# Substitutions in a minibinder for a Bdellovibrionales enzyme

The target is an aminotransferase class V-fold PLP-dependent enzyme from Bdellovibrionales.

Target sequence: MSEPNATKGFGSDNHAGVHPAIMESLVHINSGHSPSYGTDPLSHELYKLVEKLFGSTAEAHMVFNGTAANVLAIKSLVSSHHSIVCTTDSHLNVDECGAPEANIGCKLIAVPTEHGKLTPAQVEETLIRKGDQHFSQVKAISITQPTELGTLYSKEEMLALSQCAKQHGLFFHVDGARFIYAAEALNATFKELTADVGVDALSFGGTKNGLLFGEMVILFNDQAKKDFKYVRKQQMQLPSKMRFLAAQFLQLLGPEELWKQIAREGHSKALELATRLKDIDGVEVVHPVQANSVFMKFPQAWTKPLRDRHFFYIWDEKTWIARLMISFDTTLDDIESFIQTINEVKKL

Starting binder sequence: GGISVSEFMEIFREMNKNMRLLREFIRELKRKRPGATDEEIMEEVKKFIKKNNIRLYEGGKRLEPDELVRMSNEELKSLLRKLLIFR

Modelled complex:
């Protein structure tokens, strides 16, 4: 019989529970009656907080999950005859089960990149056959910040993409499932990384950052805002007991900046893990460690004995690269245990 | 009825502030005294809690400084681990 799981795996920050401070916010508000569907006082406090943090043009909409956030953000900007430029590694392209295509009708133009980062030159290479009725017209850029490979765009890189988008009449969407790590690492405000760099819509992550449920679509573009509430309802993404989503975001984003503590701890532990892995013969850390993940190339024979004790996903089966994800509750002991297991397996 | 929005926001702020202060205190204590035992750390934490009038929240209940100081070191360590204050 296996022992109770005393160690935490590295599969996903979705595998962690609810952050204790966020869980307490849920418990404290769980009394009395409050208006439903987003008109309650806590939801109004959140809308004000988002304007303060992301800029006066920012309009927040709470939704149930990350795929909904991406689909609705993009649907607010484009039509079914449009194309969206993204990376081949983007969650939008590979891990939403075709939800953008199914629910928007748009085409995705997925561009291969080094380290998961799209460039203006790559965007411009996709802008062919403009005005040709036979060819879906590129209308938006979608990037992930931090990327799926744990890398970051600088403010300058984001601005360059935004300027490219404006020059060509494109909208700029950001998948920010782990956006707190970008803001912390760049020592930037949320406004500096969104409104100030010309982002039209942001999918802002919650569950990967310690929430029970909930993400936000944050809209900066007036066209995107126009009919958003109707589209959200039609897409079955209007939560009834909205105060419980709002309380969690208020705790995460409030004045004491819990989000920053989570991001700093997660990045610090990813760096520690990467440092320890770089000392092991047979292991290569294959991408810069700028967020809460480490990508290791390692001997395939080690896979089963490692995963029997420490769960993780194989990111690339052709090159045998694992993704090791740090959660808000990952400890140095979890990392030490993993390294110890590698050293044991290596001797076999 | 129930708690006003202003009251919830104050509770949320106090939770986050006190958790951060304790986490920072423990981190510095471990850095300055790398050989300190968990027991020695909990004794210093109790002094910090009392000096700074630290309240914590668990299970929807406010835990006053005197309550925290009166816990055994094992009880306090368990609570702080649950709150992600102590590794």
């Amino acid at each position: 019989m296996s022992e109770p799981n005393a160690t935490k795996g590295f599969g996903s920050d979705n595998h962690a529970g609810v952050h204790p401070a966020i869980m307490e916010s849920l418990v404290h508000i769980n009394s009395g009656h409050s208006p439903s569907y987003g008109t309650d006082p806590l939801s109004h406090e959140l809308y004000k907080l988002v304007e303060k943090l992301f800029g006066s043009t920012a309009e927040a909409h709470m939704v149930f999950n990350g795929t909904a956030a991406n689909v609705l953000a993009i649907k607010s900007l484009v039509s079914s005859h449009h194309s969206i430029v993204c990376t081949t590694d983007s969650h939008l392209n590979v891990d939403e089960c075709g939800a953008p295509e199914a629910n928007i009708g748009c085409k995705l133009i997925a561009v291969p990149t080094e380290h998961g980062k799209l460039t203006p030159a790559q965007v411009e290479e996709t802008l062919i056959r403009k005005g040709d009725q036979h060819f879906s017209q590129v209308k938006a850029i979608s990037i992930t910040q931090p990327t799926e490979l744990g890398t970051l765009y600088s403010k300058e890189e984001m601005l360059a993409l935004s300027q490219c988008a404006k020059q060509h009449g494109l909208f700029f969407h950001v998948d920010g499932a782990r956006f707190i790590y970008a803001a912390e690492a760049l020592n930037a405000t949320f406004k500096e990384l969104t409104a100030d760099v010309g982002v039209d819509a942001l999918s802002f992550g919650g569950t990967k950052n310690g929430l029970l449920f909930g993400e936000m679509v944050i809209l900066f573009n007036d066209q995107a805002k126009k009919d958003f509430k109707y589209v959200r309802k039609q897409q079955m993404q209007l939560p009834s007991k909205m105060r419980f989503l709002a309380a969690q975001f208020l705790q995460l984003l409030g004045p004491e900046e819990l989000w920053k503590q989570i991001a700093r701890e997660g990045h610090s532990k990813a760096l520690e893990l990467a440092t320890r892995l770089k000392d092991i013969d047979g292991v290569e850390v294959v991408h810069p460690v700028q967020a809460n993940s480490v990508f290791m190339k390692f001997p395939q024979a080690w896979t089963k004995p490692l995963r029997d004790r420490h769960f993780f996903y194989i990111w690339d089966e052709k090159t045998w690269i694992a993704r090791l994800m740090i959660s808000f509750d990952t400890t140095l002991d979890d990392i030490e245990s993993f390294i110890q297991t590698i050293n044991e397996v290596k001797k076999l | 009825g129930g708690i006003s929005v202003s009251e919830f926001m104050e509770i949320f702020r106090e939770m986050n502030k006190n958790m951060r202060l304790l986490r920072e205190f423990i981190r510095e204590l471990k850095r300055k005294r790398p050989g300190a035992t968990d027991e020695e750390i909990m004794e210093e934490v109790k002094k910090f809690i009392k000096k700074n009038n630290i309240r914590l929240y668990e299970g929807g209940k406010r835990l006053e400084p005197d309550e925290l100081v009166r816990m055994s070191n094992e009880e306090l360590k368990s609570l702080l681990r649950k709150l992600l204050i102590f590794r």

Every structure and outcome here is computed, and none comes from a measurement.

## Gly59Lys + Gly60Leu

In the prediction, Gly59Lys + Gly60Leu looks like a far worse binder than the starting design. Both glycines sit in a binder loop and hydrogen-bond through their backbones to the target's Glu24. With them replaced, no reliable bound arrangement emerges. Glycine allows turns that other residues resist, so the loop may need that freedom at one or both positions.

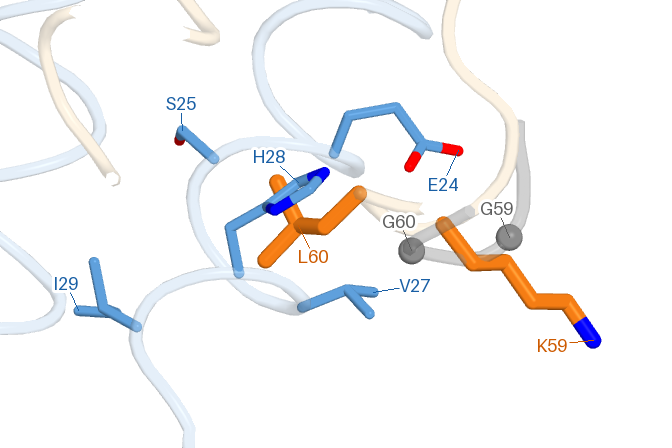
Gly59Lys + Gly60Leu laid onto the earlier design's pose, with old side chains in gray, new ones in orange and target residues, including Glu24 and His28, in blue. These views use one predicted model apiece and draw its polar contacts as dashes; only those that persist from model to model count as bonds in the text.

## Asn16Ser

Asn16Ser appears to have little effect on predicted binding. Asn16, on the binder's first helix, hydrogen-bonds to both the side chain and the backbone of target Gln251. Serine keeps the side-chain bond and still rests against target Glu256.

The backbone of binder Phe12 now bonds to Gln251, and binder Arg27 forms a salt bridge with target Glu265, which may offset the loss. The starting design stays.

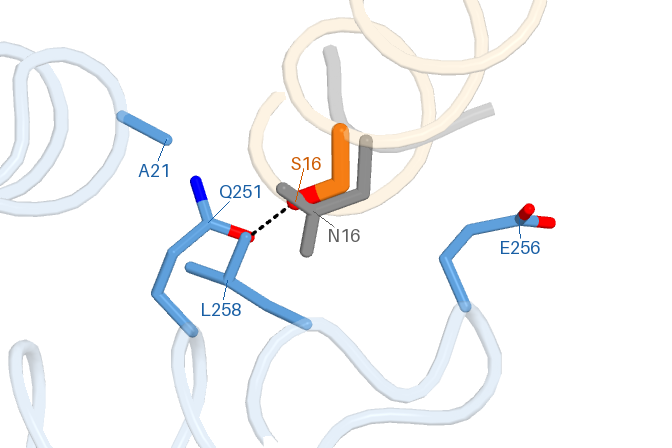
Asn16Ser with target residues Ala21, Gln251, Glu256 and Leu258.

## Asn16Asp

Predicted binding deteriorates sharply after Asn16Asp, and the binder can no longer be placed with confidence. Aspartate is nearly the same shape as asparagine, but it is negatively charged and its side chain cannot donate a hydrogen bond to target Gln251. It would also lie beside the target's acidic Glu256. Since serine is tolerated, this site probably wants a neutral hydrogen-bond donor.

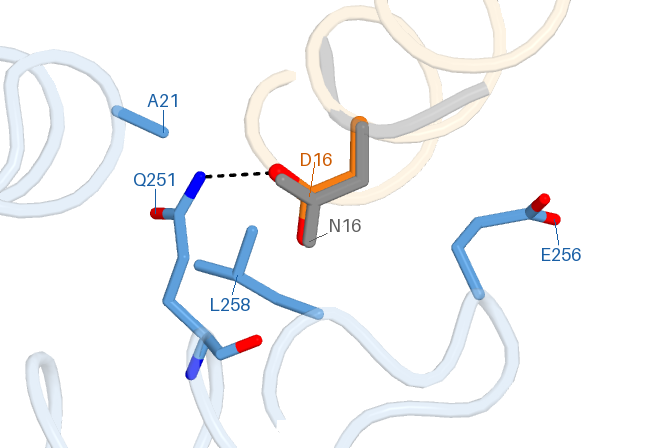
Asn16Asp alongside the target's Gln251 and Glu256.

## Phe12Tyr + Asn16Asp

The computed affinity of Phe12Tyr + Asn16Asp is far lower than that of the starting design, with no dependable model of the complex. Binder Phe12 normally nestles among target Ser25, Ala247, Leu250 and Gln251, where an added hydroxyl might be hard to accommodate. But Asn16Asp is highly damaging by itself, so this step says little about tyrosine.

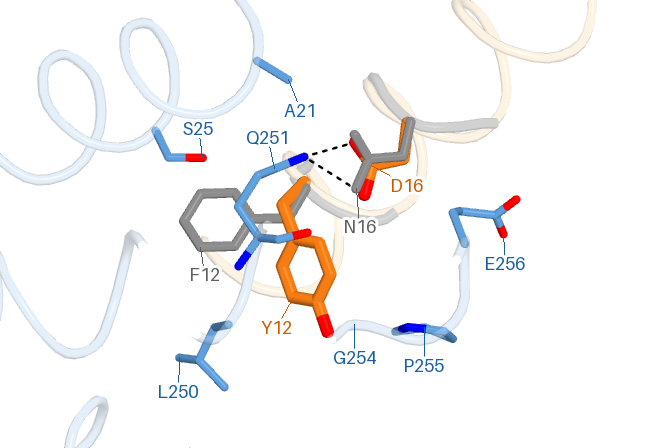
Phe12Tyr + Asn16Asp with target Ser25, Leu250, Gln251 and Glu256.

## Phe12Tyr + Gly59Phe + Gly60Thr

The Phe12Tyr + Gly59Phe + Gly60Thr variant is predicted to associate far less readily than the starting design, and its position on the target is unresolved. Tyrosine may disturb the packing around target Leu250, or the bulkier loop may no longer offer its backbone to target Glu24. Replacing both glycines has already proved costly, so tyrosine's role remains unknown.

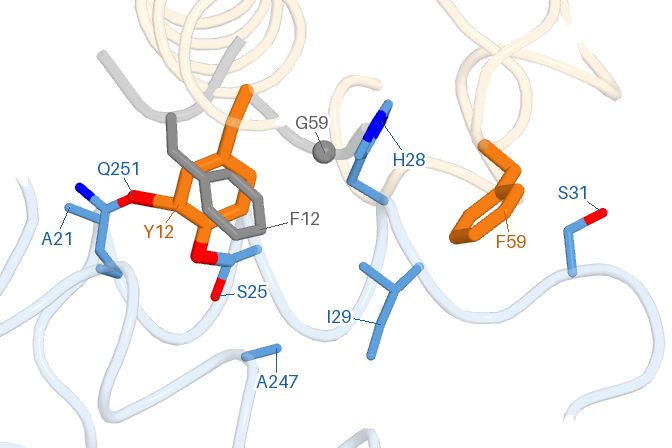
Phe12Tyr and Gly59Phe with target Ser25, His28, Ala247 and Gln251.

## Gly59Ala

Introduce Gly59Ala and you get no real shift in predicted binding. Alanine preserves the backbone hydrogen bond to target Glu24. Elsewhere, binder Ile11 loses its contact with target His28, and binder Arg87 approaches the similarly charged target Lys269.

Position 59 evidently need not be glycine, so any trouble in the earlier loops more likely comes from larger side chains or from replacing Gly60. The alanine is not carried forward.

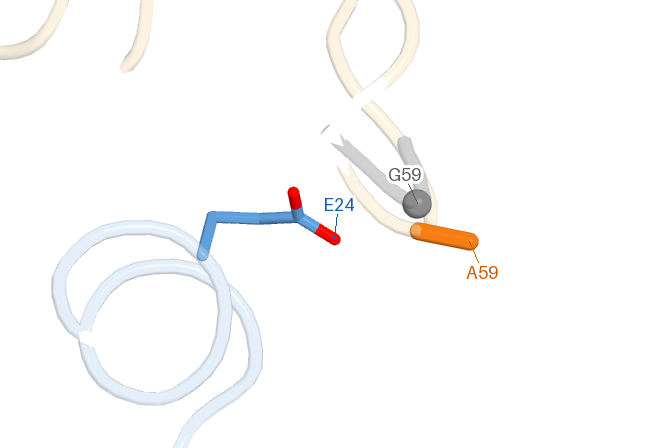
Gly59Ala beside the target's Glu24.

## Met9Phe + Phe12Leu + Arg87Ser

As modelled, Met9Phe + Phe12Leu + Arg87Ser looks like a better binder than the starting design. On the binder's first helix, Phe9 keeps methionine's contact with target Leu250 and adds Glu45. The smaller Leu12 retains only target Gln251, while binder Phe8 takes over target Ser25, Ala247 and Leu250. Shrinking one side chain seems to make room for its neighbor a turn away, although binder Asn16 loses its bond to the Gln251 backbone.

At the binder's C-terminus, Ser87 settles against target Thr331, which arginine only grazed. No single substitution can claim the gain, and all three go forward in the best design so far.

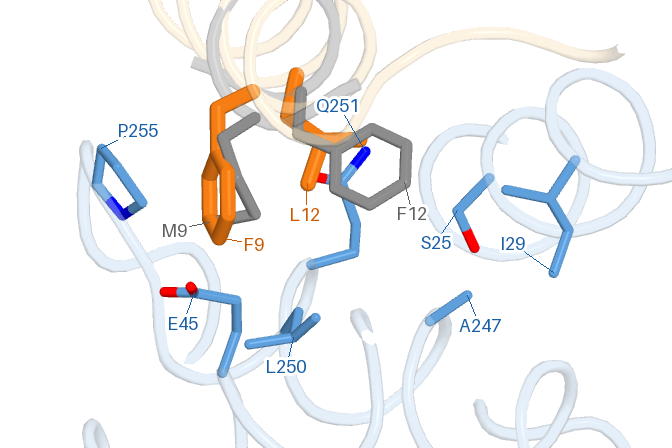
Met9Phe and Phe12Leu with target Ser25, Glu45, Ala247, Leu250 and Gln251.

## Ile3Phe + Phe9Asn + Lys17Gly

Ile3Phe + Phe9Asn + Lys17Gly appears to impair predicted binding relative to the best design so far. Binder position 3 trades target His28 for Ile29 and Leu42. The small, polar Asn9 gives up target Leu250 and hardly reaches Glu45.

Binder position 17 only brushes target Glu256 either way, but glycine tends to destabilize a helix. Lost hydrophobic packing and a looser helix are both plausible costs.

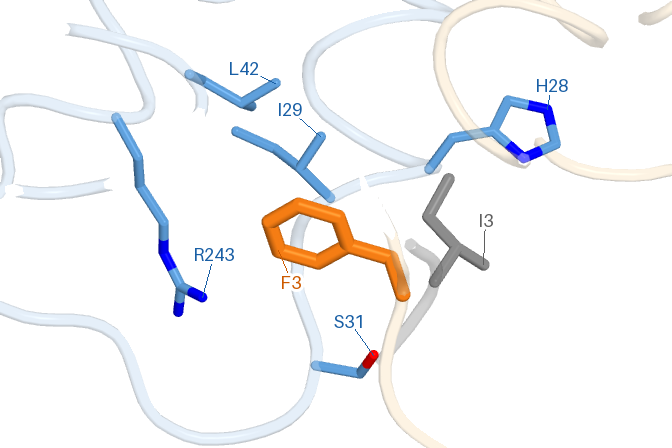
Ile3Phe with the target's His28, Ile29 and Leu42.

## Phe9Trp + Leu84Thr

After Phe9Trp + Leu84Thr, computed binding remains comparable to that of the best design so far. Tryptophan hydrogen-bonds to target Glu45 and spreads across Leu250, Gly254 and Pro255. In the binder's last loop, threonine keeps target Pro20 and Phe328 but loses leucine's contacts with His19 and Asp329. A gain at one site may cancel a loss at the other. Neither substitution is kept.

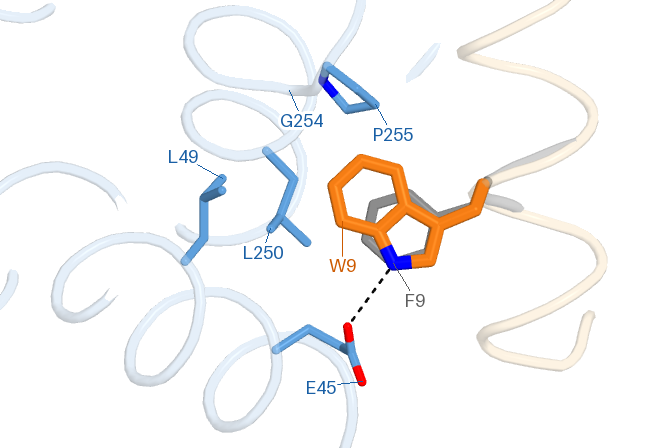
Phe9Trp with target Glu45, Leu250, Gly254 and Pro255.

## Ile11Arg + Lys82Leu + Leu84Lys

The predicted affinity of Ile11Arg + Lys82Leu + Leu84Lys is lower than that of the best design so far. Binder Arg11 stays against target His28 and adds a hydrogen bond, but binder Tyr57 loses its hold on that histidine. Position 82 scarcely meets target Pro20 before or after.

Binder Lys84 keeps target Pro20 and Asp329 while losing His19 and Phe328, rings that probably suit leucine better. New contacts from binder Leu12 to target Pro255 and from binder Asn16 to the target's Gln251 backbone do not make up the difference.

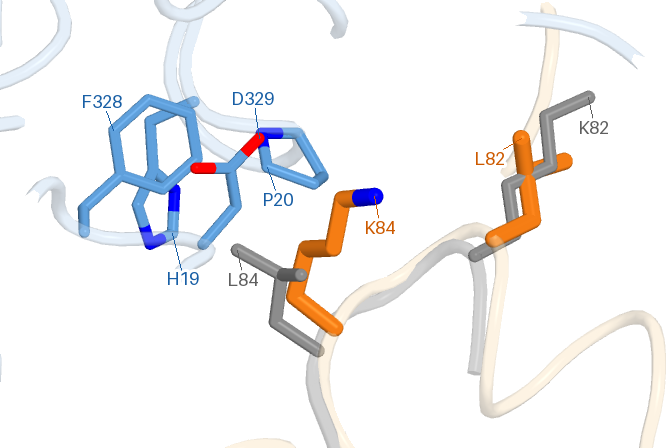
Lys82Leu and Leu84Lys with target His19, Pro20, Phe328 and Asp329.

## Phe8Lys

The Phe8Lys variant is expected to associate far less readily than the best design so far. Binder Phe8 fills a largely nonpolar patch made of target Ser25, Ile29, Leu42, Ala247 and Leu250, and with lysine there is no convincing docked structure. Removing the ring and burying a charge are both likely to be expensive. As the only substitution in this step, it marks position 8 as a probable anchor.

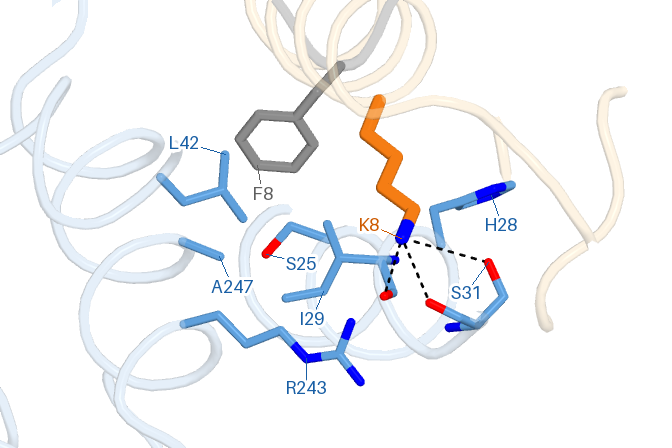
Phe8Lys with target Ser25, Ile29, Leu42 and Ala247.

## Ile3Val

Introduce Ile3Val and the result is a decline in predicted binding. Isoleucine, in the binder's opening loop, leans on target His28. Valine is one carbon smaller and only skims His28 and nearby Ser31. Binder Asn16 regains its bond to the backbone of target Gln251, yet the reach of position 3 seems to matter more.

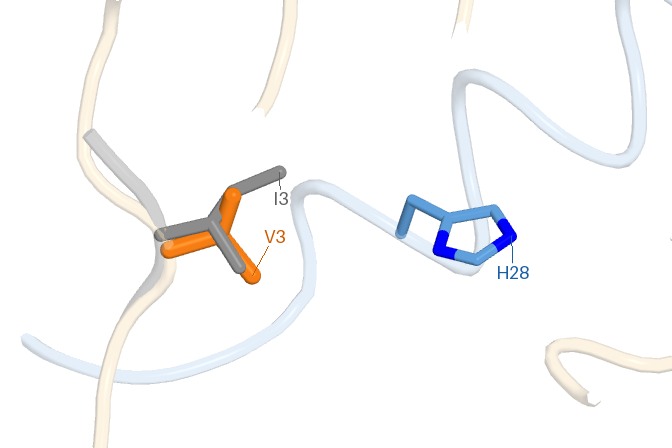
Ile3Val next to the target's His28.

## Gly2His + Arg13Lys + Tyr57Ser

In the model, Gly2His + Arg13Lys + Tyr57Ser looks like a far worse binder than the best design so far. Beforehand, binder Gly2 makes only glancing contact with target Ser31, Arg13 rests on target Pro255, and Tyr57, in the binder's first strand, lies against target His28. Losing the tyrosine ring is a reasonable suspect, but the variant yields no trustworthy complex, so the cause stays open.

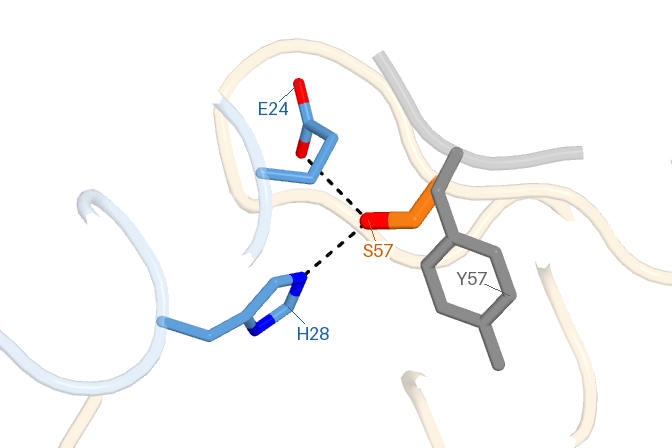
Tyr57Ser with target Glu24 and His28.

## Met15His

Met15His is predicted to impair binding. From the binder's first helix, methionine lies across target Ala21 and Glu24, whereas histidine loses the first and barely reaches the second. A flexible, nonpolar chain probably follows this surface better than a rigid, more polar ring.

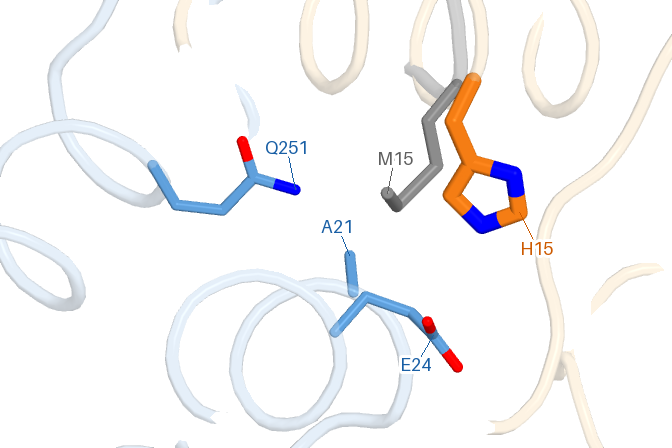
Met15His with target Ala21, Glu24 and Gln251.

## Gly59Asp + Met71Phe + Leu84Arg

Modelled binding deteriorates greatly after Gly59Asp + Met71Phe + Leu84Arg. Binder Asp59 keeps the backbone bond to target Glu24 but brings a negative charge close to it, a likely penalty that alanine avoids. Position 71 has no lasting contact with the target in either form, so any effect there is probably indirect.

Binder Arg84 gains a salt bridge to target Asp329 but loses His19, and binder Arg20 replaces Arg23 against target Gln261. A new salt bridge is no guarantee of a better design.

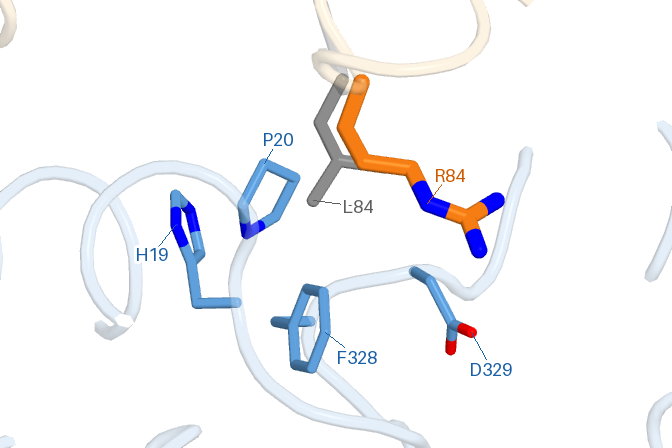
Leu84Arg with target His19, Pro20, Phe328 and Asp329.

## Ser87Glu

The computed affinity of the Ser87Glu variant is higher than that of the best design so far. The binder's last residue keeps its contact with target Thr331 and adds a salt bridge to target Lys269 and a hydrogen bond to the backbone of target Leu332. The longer, acidic side chain also comes near target Glu265, but the new attractions apparently outweigh that repulsion. Here the gain belongs to one substitution, and Glu87 is carried forward.

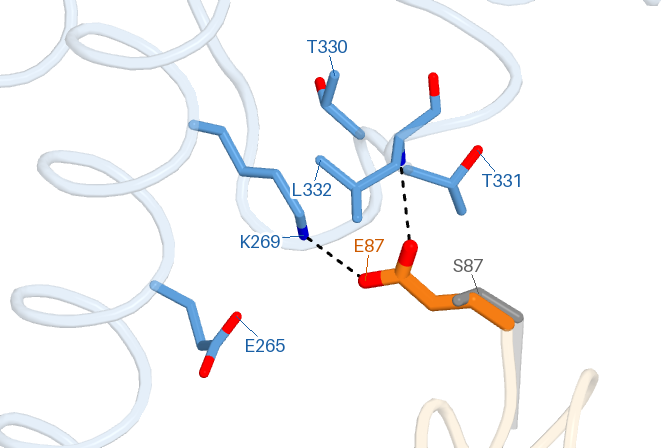
Ser87Glu with target Glu265, Lys269, Thr331 and Leu332.

## Phe9Met + Met19Ser

The Phe9Met + Met19Ser variant is predicted to associate more readily than the best design so far. Methionine, back at binder position 9, holds target Glu45 and Leu250 but lets go of Pro255. Binder Ser19 gives up the contact with target Ala21.

Meanwhile, binder Val5 picks up target Leu42, and binder Phe8 picks up target His28. The helix may be seated a little differently, though the contacts do not clearly explain the gain. Both substitutions are kept.

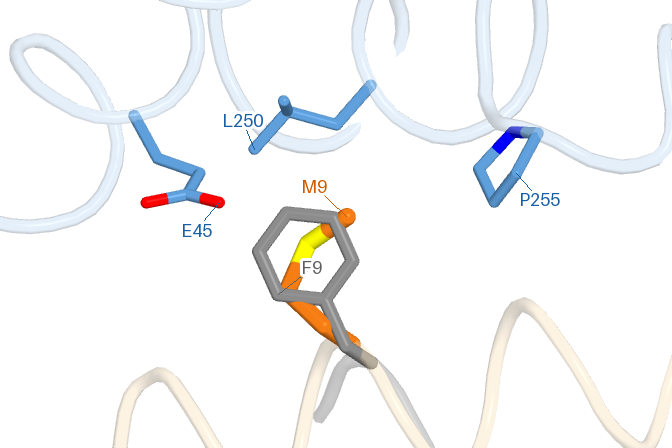
Phe9Met with target Glu45, Leu250 and Pro255.

## The final design: Phe12Leu + Met19Ser + Arg87Glu

That last variant is the best overall. It differs from the start by Phe12Leu + Met19Ser + Arg87Glu and is predicted to bind far better, with a confidently modelled interface.

Final binder sequence: GGISVSEFMEILREMNKNSRLLREFIRELKRKRPGATDEEIMEEVKKFIKKNNIRLYEGGKRLEPDELVRMSNEELKSLLRKLLIFE

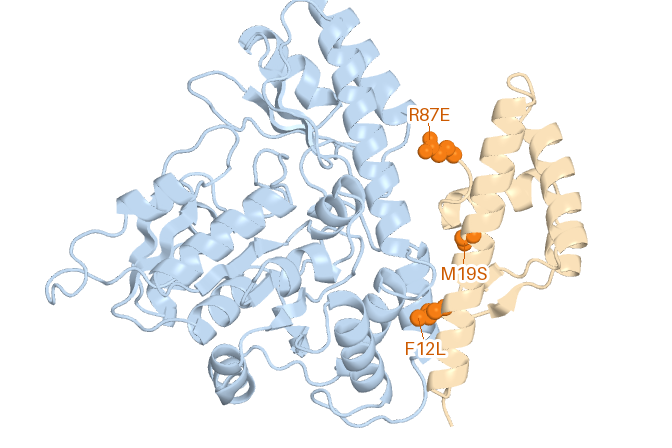
The whole final complex, with the target in pale blue, the binder in pale orange and the side chains that differ from the start as orange spheres.

## What this target wants from a binder

The predictions favor a helix with a nonpolar face against the target's Ile29, Leu42, Ala247 and Leu250. On the binder, Phe8 is central, supported by Val5, Leu12 and a sizeable hydrophobic residue at position 9. Farther along, position 15 prefers methionine to histidine, position 16 suits a neutral hydrogen-bonding partner for target Gln251, and Arg20 and Arg27 pair with target Glu256 and Glu265.

Outside that helix, the favored designs keep Ile3 and Tyr57, along with a compact loop at positions 59 and 60 whose backbone meets target Glu24. At the binder's tail, they place Leu84 against target Pro20 and Phe328, and Glu87 beside target Lys269.

The clearest things to avoid in the binder are lysine at position 8 and aspartate at position 16, followed by shortening Ile3 to valine. The predictions also argue against bulky or acidic residues in the glycine loop, a small polar residue at position 9 and a positive charge at position 84, though that evidence comes only from combined substitutions.